# Side-chain changes in an antibody Fv against cytidine deaminase

The target is a bacterial cytidine deaminase, an enzyme that converts cytidine to uridine. The site is mostly loop surface, mixing hydrophobic side chains, exposed backbone and charged residues.

Target: MQQNEEIAMKLDQALVDAAIDLLEQRFPMAEGIAAALYTDDGQILTSVVFQPEWGGGGLCAETGAICEAVKLDKRITASVCVSRLSGDGPIMILTPCGICQERLFHWGESVEVATPTAQDARRWIAKTLGEVQPYYWAKAFKE

Starting Fv: VH: QVQLVQSGAEVKKPGASVKVSCKASGYTFTKHAIHWVRQAPGQGLEWMGYIKPKIGKAKYNEKFKGKATMTSDTSASTAYMELSSLRSDDTAVYYCARLDKISYSLDYWGQGTTVTVSS VL: DIVMTQSPSTLSASVGDRVTITCKASQSIIQFLAWYQQKPGKAPKLLISDASILESGVPSRFSGSGSGTEFTLTISSLQPDDFATYFCQQNLMLPFTFGQGTKLEIK

Modelled complex:
Amino acid sequence: MQQNEEIAMKLDQALVDAAIDLLEQRFPMAEGIAAALYTDDGQILTSVVFQPEWGGGGLCAETGAICEAVKLDKRITASVCVSRLSGDGPIMILTPCGICQERLFHWGESVEVATPTAQDARRWIAKTLGEVQPYYWAKAFKE
Amino acid sequence: QVQLVQSGAEVKKPGASVKVSCKASGYTFTKHAIHWVRQAPGQGLEWMGYIKPKIGKAKYNEKFKGKATMTSDTSASTAYMELSSLRSDDTAVYYCARLDKISYSLDYWGQGTTVTVSS
Amino acid sequence: DIVMTQSPSTLSASVGDRVTITCKASQSIIQFLAWYQQKPGKAPKLLISDASILESGVPSRFSGSGSGTEFTLTISSLQPDDFATYFCQQNLMLPFTFGQGTKLEIK
């Protein structure tokens, strides 16, 4: 019989809301990007983008939470990224960029990511990493 | 019922200042930004800026920096906009409006405050 | 700044007509467009958000469509209460900007 702890944490509105709350709290008057990730035991890890003024040291909003999951020895099961282009503008769902998709693939193609709907960039559809990367090269070597 | 009630019309001379009030009711004042929009006689609408009452910070359209000052009093559920160094081209109707956090549109507006600057 | 251009500036129509007002943005605003109705001496009233979502209490004869840079407001069967000035507004980027307005008059 199925047990609660066997169900991987799936992307849901609570995760999206956690990312939105962090964006509003950290960037209340400005452009910003924030992320929220589930671990396999249901913990929510959050982080924000790092965009230095000079050099190539920028880090995607997911990076801090990914590093925290590794530090905690936990697996990521779902990821949400949200952004807004200016203060008091709409908060939109962003599909993870190619770098973040590469990092999340570490936990396999079943990791869920939020993608924006075609009709409303503020609304989300959950996709697996495999659905977002149907021809990803590493699929030939998974085991 | 969400309602924004603005202070009454003002007639001012060039060089004076004016402070327009916008009293909110029917919702939690600190959960929504208040935006200010002006409309010169016979003209369209022009966005001036906003204040977030929860944190007491404002952001301005660059065109109105130094002209407009936006503040709020959370205990009175009231937003304010002060215009300084008034000139005749500041003559307009000034509206406050609430930003809806779901649609990011201005869903409720005050009745407007006419400011007339005459020399 | 994102420039919003409405057409026509003035539209004459009769009760019962279908009317369409167009709004163009100088760059893509995705779906982040609102429509407002303003009657003389009154504050603007929100009709439509997100290009197509009717605000509560707005009659179903109003509809909005479009994405990217081109948007339309349609009134399917014009009523006497609909003669007013209509403004589009983008809310993707600060400064928020309005179209110049379309005055809808009785023919």

All structures here are modeled, and the effects on binding are estimates that no experiment has tested. Binder residues are labelled VH or VL, and numbering is sequential along each chain.

## 1. VL F32W

Changing F to W at VL position 32 has a negative predicted effect. In the starting design, this CDR-L1 phenylalanine lies against target P90, M92, A121 and R122, bridging two loops. With tryptophan, the Fv cannot be placed reliably, so there are no new contacts to compare. The larger ring may simply not fit, and F stays.

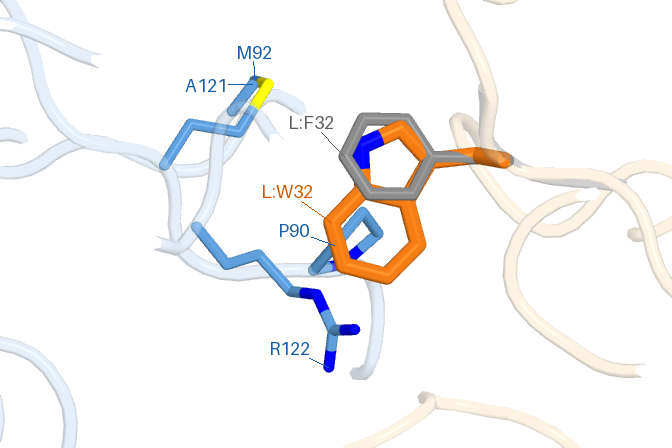
VL F32W laid onto the earlier pose, with the old side chain gray, the new one orange, and target P90, M92, A121 and R122 blue. Dashes in these pictures mark polar contacts in a single prediction; the text follows the consensus of the predictions, so the two can differ.

## 2. VH H35V

The predicted effect of H to V at VH position 35 is negative. The CDR-H1 histidine touches target D88 and hydrogen bonds to it. The variant has no dependable pose, but a valine side chain cannot make that bond, which is a likely cause. The starting Fv remains the working design.

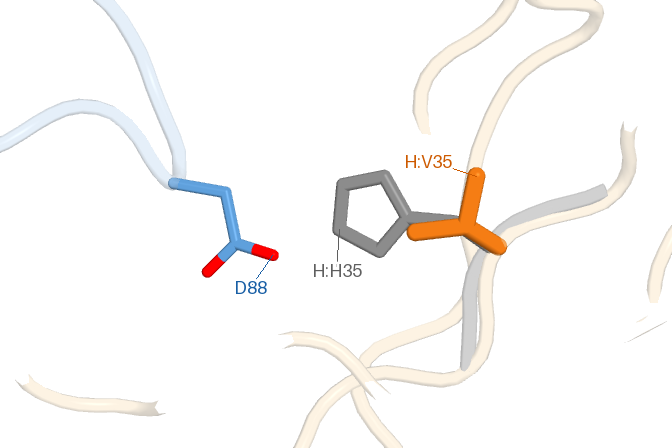
VH H35V overlaid on the earlier pose beside target D88.

## 3. VH K57E

This variant changes K to E at VH position 57, and the predicted effect is negative. The CDR-H2 lysine rests against target M29, while the glutamate version gives no trustworthy binding geometry. Extra negative charge may be unwelcome on a loop that approaches target D88, although the contacts do not establish this. Lysine is retained.

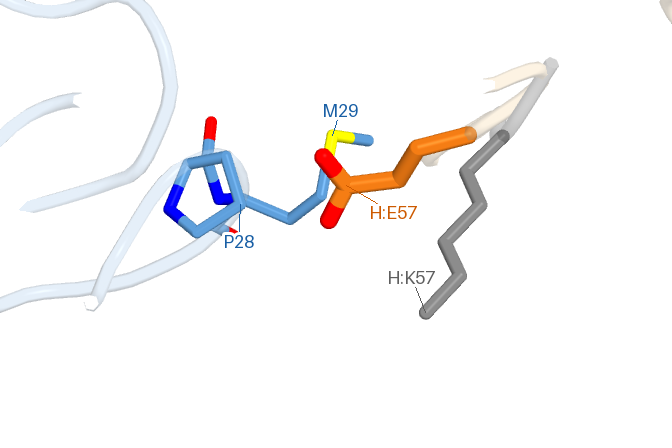
VH K57E superimposed on the earlier pose, with target P28 and M29.

## 4. VH Y104N

Going from Y to N at VH position 104 has a positive predicted effect. The CDR-H3 tyrosine lies across target D88, G89, P90 and R122. Asparagine still touches G89 and P90 and adds a hydrogen bond to the D88 backbone. VH Y50 also gains a bond to that backbone, while VL F32 loses contact with target A121.

A compact polar residue seems to suit this loop's exposed backbone better than a broad ring. The variant becomes the working design.

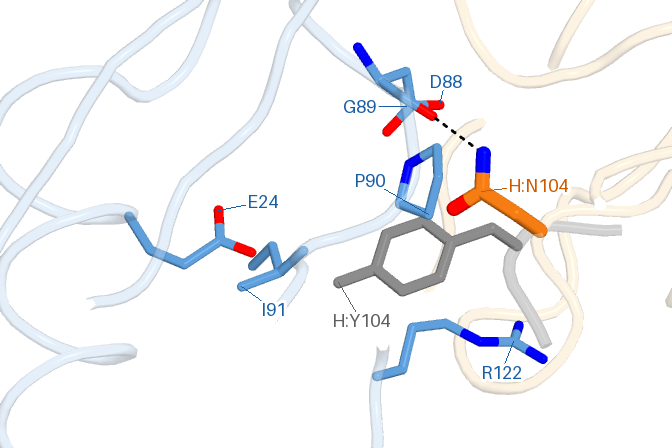
VH Y104N among target E24, D88, G89, P90, I91 and R122.

## 5. VH A33N

For A to N at VH position 33, the predicted effect is positive. Alanine in CDR-H1 hardly reaches target D88, whereas asparagine sits against it and forms a hydrogen bond. Meanwhile VH K52 loses its salt bridge to D88 and its bond to the target P28 backbone, but is no longer close to the like charge of target R84.

A second hydrogen-bond partner for D88 beside VH H35, perhaps with less repulsion, plausibly outweighs those losses. VH N33 is carried forward.

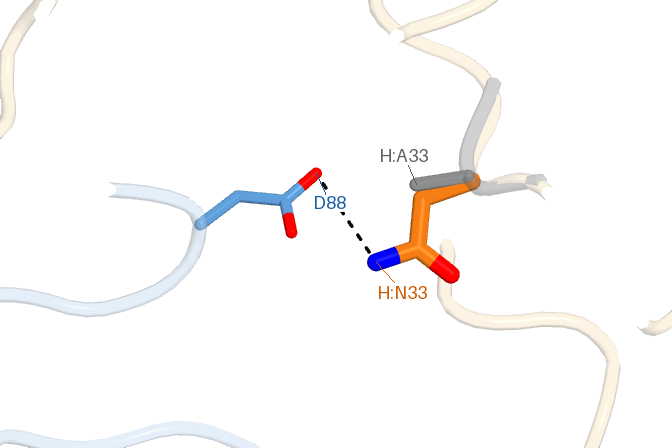
VH A33N next to target D88.

## 6. VH I55L

Changing I to L at VH position 55 is about neutral in the prediction. The CDR-H2 isoleucine contacts target P28 and M29, and leucine keeps only P28. The lost contact appears to matter little, possibly because VH Y50 also covers M29. The working design keeps isoleucine.

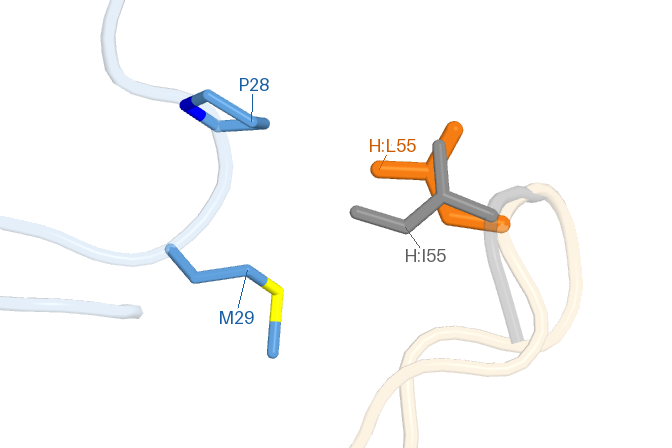
VH I55L with target P28 and M29.

## 7. VL D50W

A negative predicted effect follows from D to W at VL position 50. The CDR-L2 aspartate forms a salt bridge with target R122, despite lying near the like charge of target D120. Tryptophan contacts target Q119, D120 and R122 and bonds to the Q119 backbone. However, the salt bridge disappears, along with the VL Q31 bond to D120 and the VL F32 contact with target A121.

The added surface apparently cannot repay those losses, so aspartate stays.

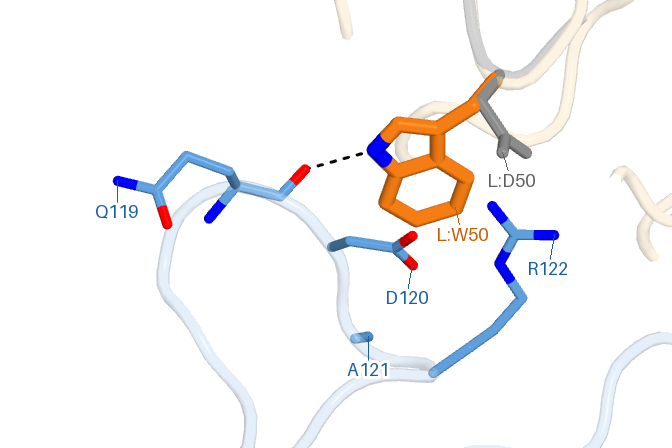
VL D50W alongside target Q119, D120, A121 and R122.

## 8. VL M93P

With M to P at VL position 93, the predicted effect is negative. The CDR-L3 methionine leans on target L85. Proline gives up that contact and only grazes target S86, although VL L92 gains contact with target P90. Lost hydrophobic packing or proline's restricted backbone could be responsible. The change is dropped.

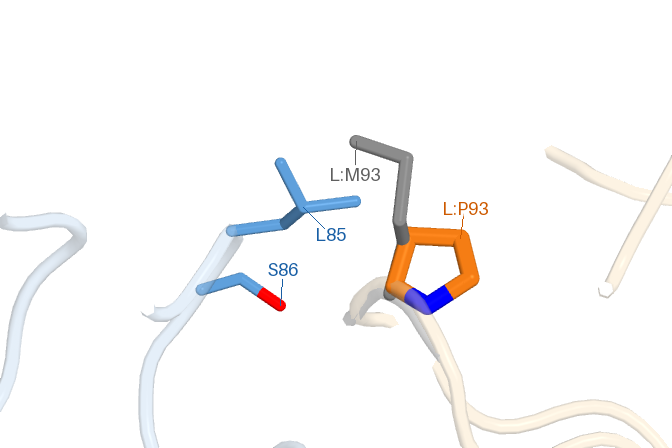
VL M93P near target L85 and S86.

## 9. VL N91Y

The change from N to Y at VL position 91 has a strongly positive predicted effect. Both residues only brush target G89 and P90, so direct contacts do not explain it. Elsewhere, VH N104 gains a hydrogen bond to target R122, and VH Y50 loses its bond to the target D88 backbone.

One possibility is that this CDR-L3 tyrosine fills space within the Fv and steadies the neighbouring CDR-H3. VL Y91 joins the working design.

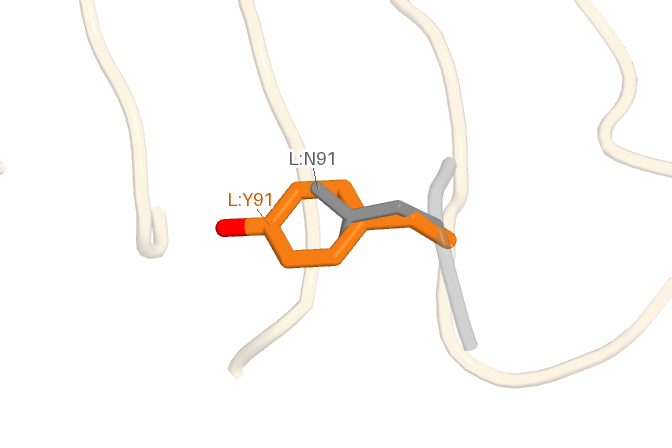
VL N91Y, with no target residue near enough to be drawn.

## 10. VL M93Y

The predicted effect is negative for M to Y at VL position 93. Tyrosine keeps methionine's contact with target L85, and VL L92 gains a backbone hydrogen bond to target S86 and a contact with target P90. These contacts leave the result unexplained. Since proline also fares worse, the position may prefer a flexible side chain. Methionine remains.

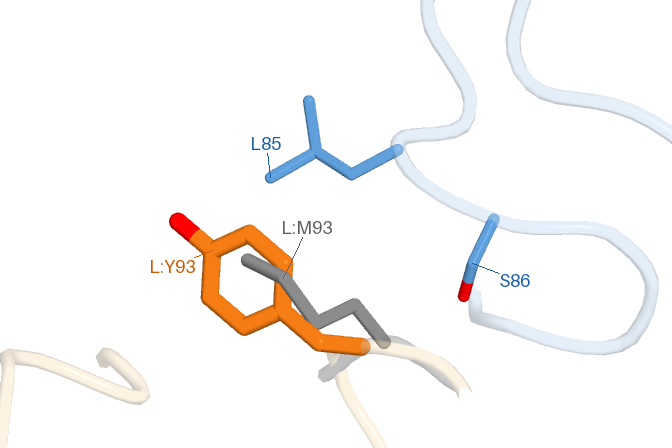
VL M93Y beside target L85 and S86.

## 11. VL I30A

Trimming I to A at VL position 30 gives a negative predicted effect. Isoleucine only skims target M92 and A121, and alanine makes no consistent target contact. Its neighbours lose more: VL Q31 no longer rests on target D120 or bonds to the A121 backbone, and VL F32 loses A121. This suggests that isoleucine, which is kept, holds CDR-L1 in shape.

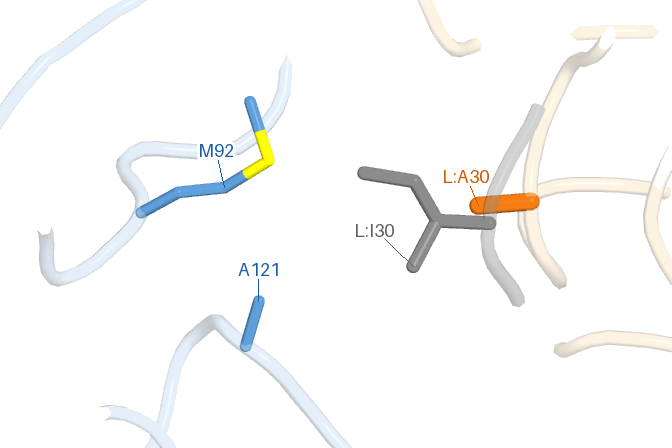
VL I30A with target M92 and A121.

## 12. VH Y50I

This variant changes Y to I at VH position 50, with a negative predicted effect. The CDR-H2 tyrosine spans target M29, G87 and D88, but isoleucine reaches only D88. VH I55 loses M29, and VL Q31 loses its packing against target D120 and its bond to the target A121 backbone. VH K52 regains its bond to the target P28 backbone but again approaches target R84.

The ring probably helps seat the whole Fv, and the working design retains it.

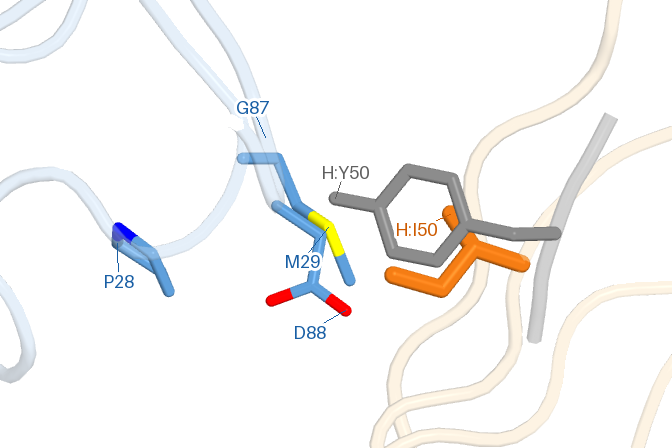
VH Y50I facing target P28, M29, G87 and D88.

## 13. VH I102T

For I to T at VH position 102, the prediction is essentially unchanged. The CDR-H3 isoleucine bonds to target R122 through its backbone, while threonine makes only glancing contact. R122 has other partners, including VL D50 and VH N104, which may cushion the loss. Isoleucine stays.

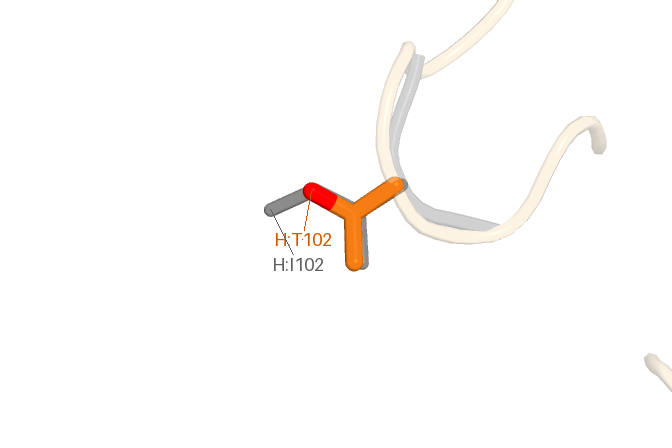
VH I102T, with no target residue close enough to show.

## 14. VL F32K

Changing F to K at VL position 32 has a strongly negative predicted effect. Phenylalanine contacts target P90, M92, A121 and R122, and no reliable pose emerges with lysine. Removing the ring and placing a positive charge near R122 could both contribute. Together with the tryptophan variant, this suggests a need for a nonpolar ring of modest size, so F is kept.

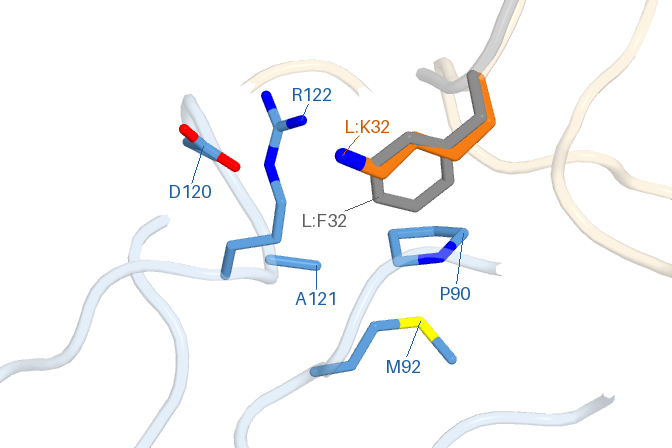
VL F32K laid onto the earlier pose, with target P90, M92, D120, A121 and R122.

## The final design and what the target wants

The best design is variant 9, which combines VH Y104N, VH A33N and VL N91Y. Its predicted binding is far better than that of the start, and its interface is modeled with confidence.

Final Fv: VH: QVQLVQSGAEVKKPGASVKVSCKASGYTFTKHNIHWVRQAPGQGLEWMGYIKPKIGKAKYNEKFKGKATMTSDTSASTAYMELSSLRSDDTAVYYCARLDKISNSLDYWGQGTTVTVSS VL: DIVMTQSPSTLSASVGDRVTITCKASQSIIQFLAWYQQKPGKAPKLLISDASILESGVPSRFSGSGSGTEFTLTISSLQPDDFATYFCQQYLMLPFTFGQGTKLEIK

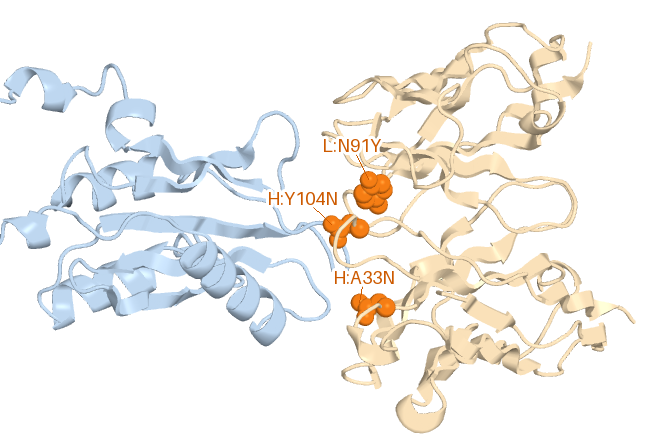
The final complex, with the target pale blue, the binder pale orange and the side chains that differ from the start as orange spheres.

The predictions favor polar partners for two charged target residues. D88 takes hydrogen bonds from VH N33 and H35, while R122 pairs with acidic VL D50 and bonds to compact VH N104 and the CDR-H3 backbone. Around them, the favored residues are aromatic at VH 50 (tyrosine) and VL 32 (phenylalanine), with flexible VL M93 against target L85. VL Y91 and I30 are also preferred despite little direct contact, probably as loop supports.

The changes tried at VH 55 and 102 are tolerated. The predictions argue against enlarging or charging VL 32, reversing the charge at VH 57, putting proline or tyrosine at VL 93, and trading the polar interactions of VH H35 or VL D50 for hydrophobic surface.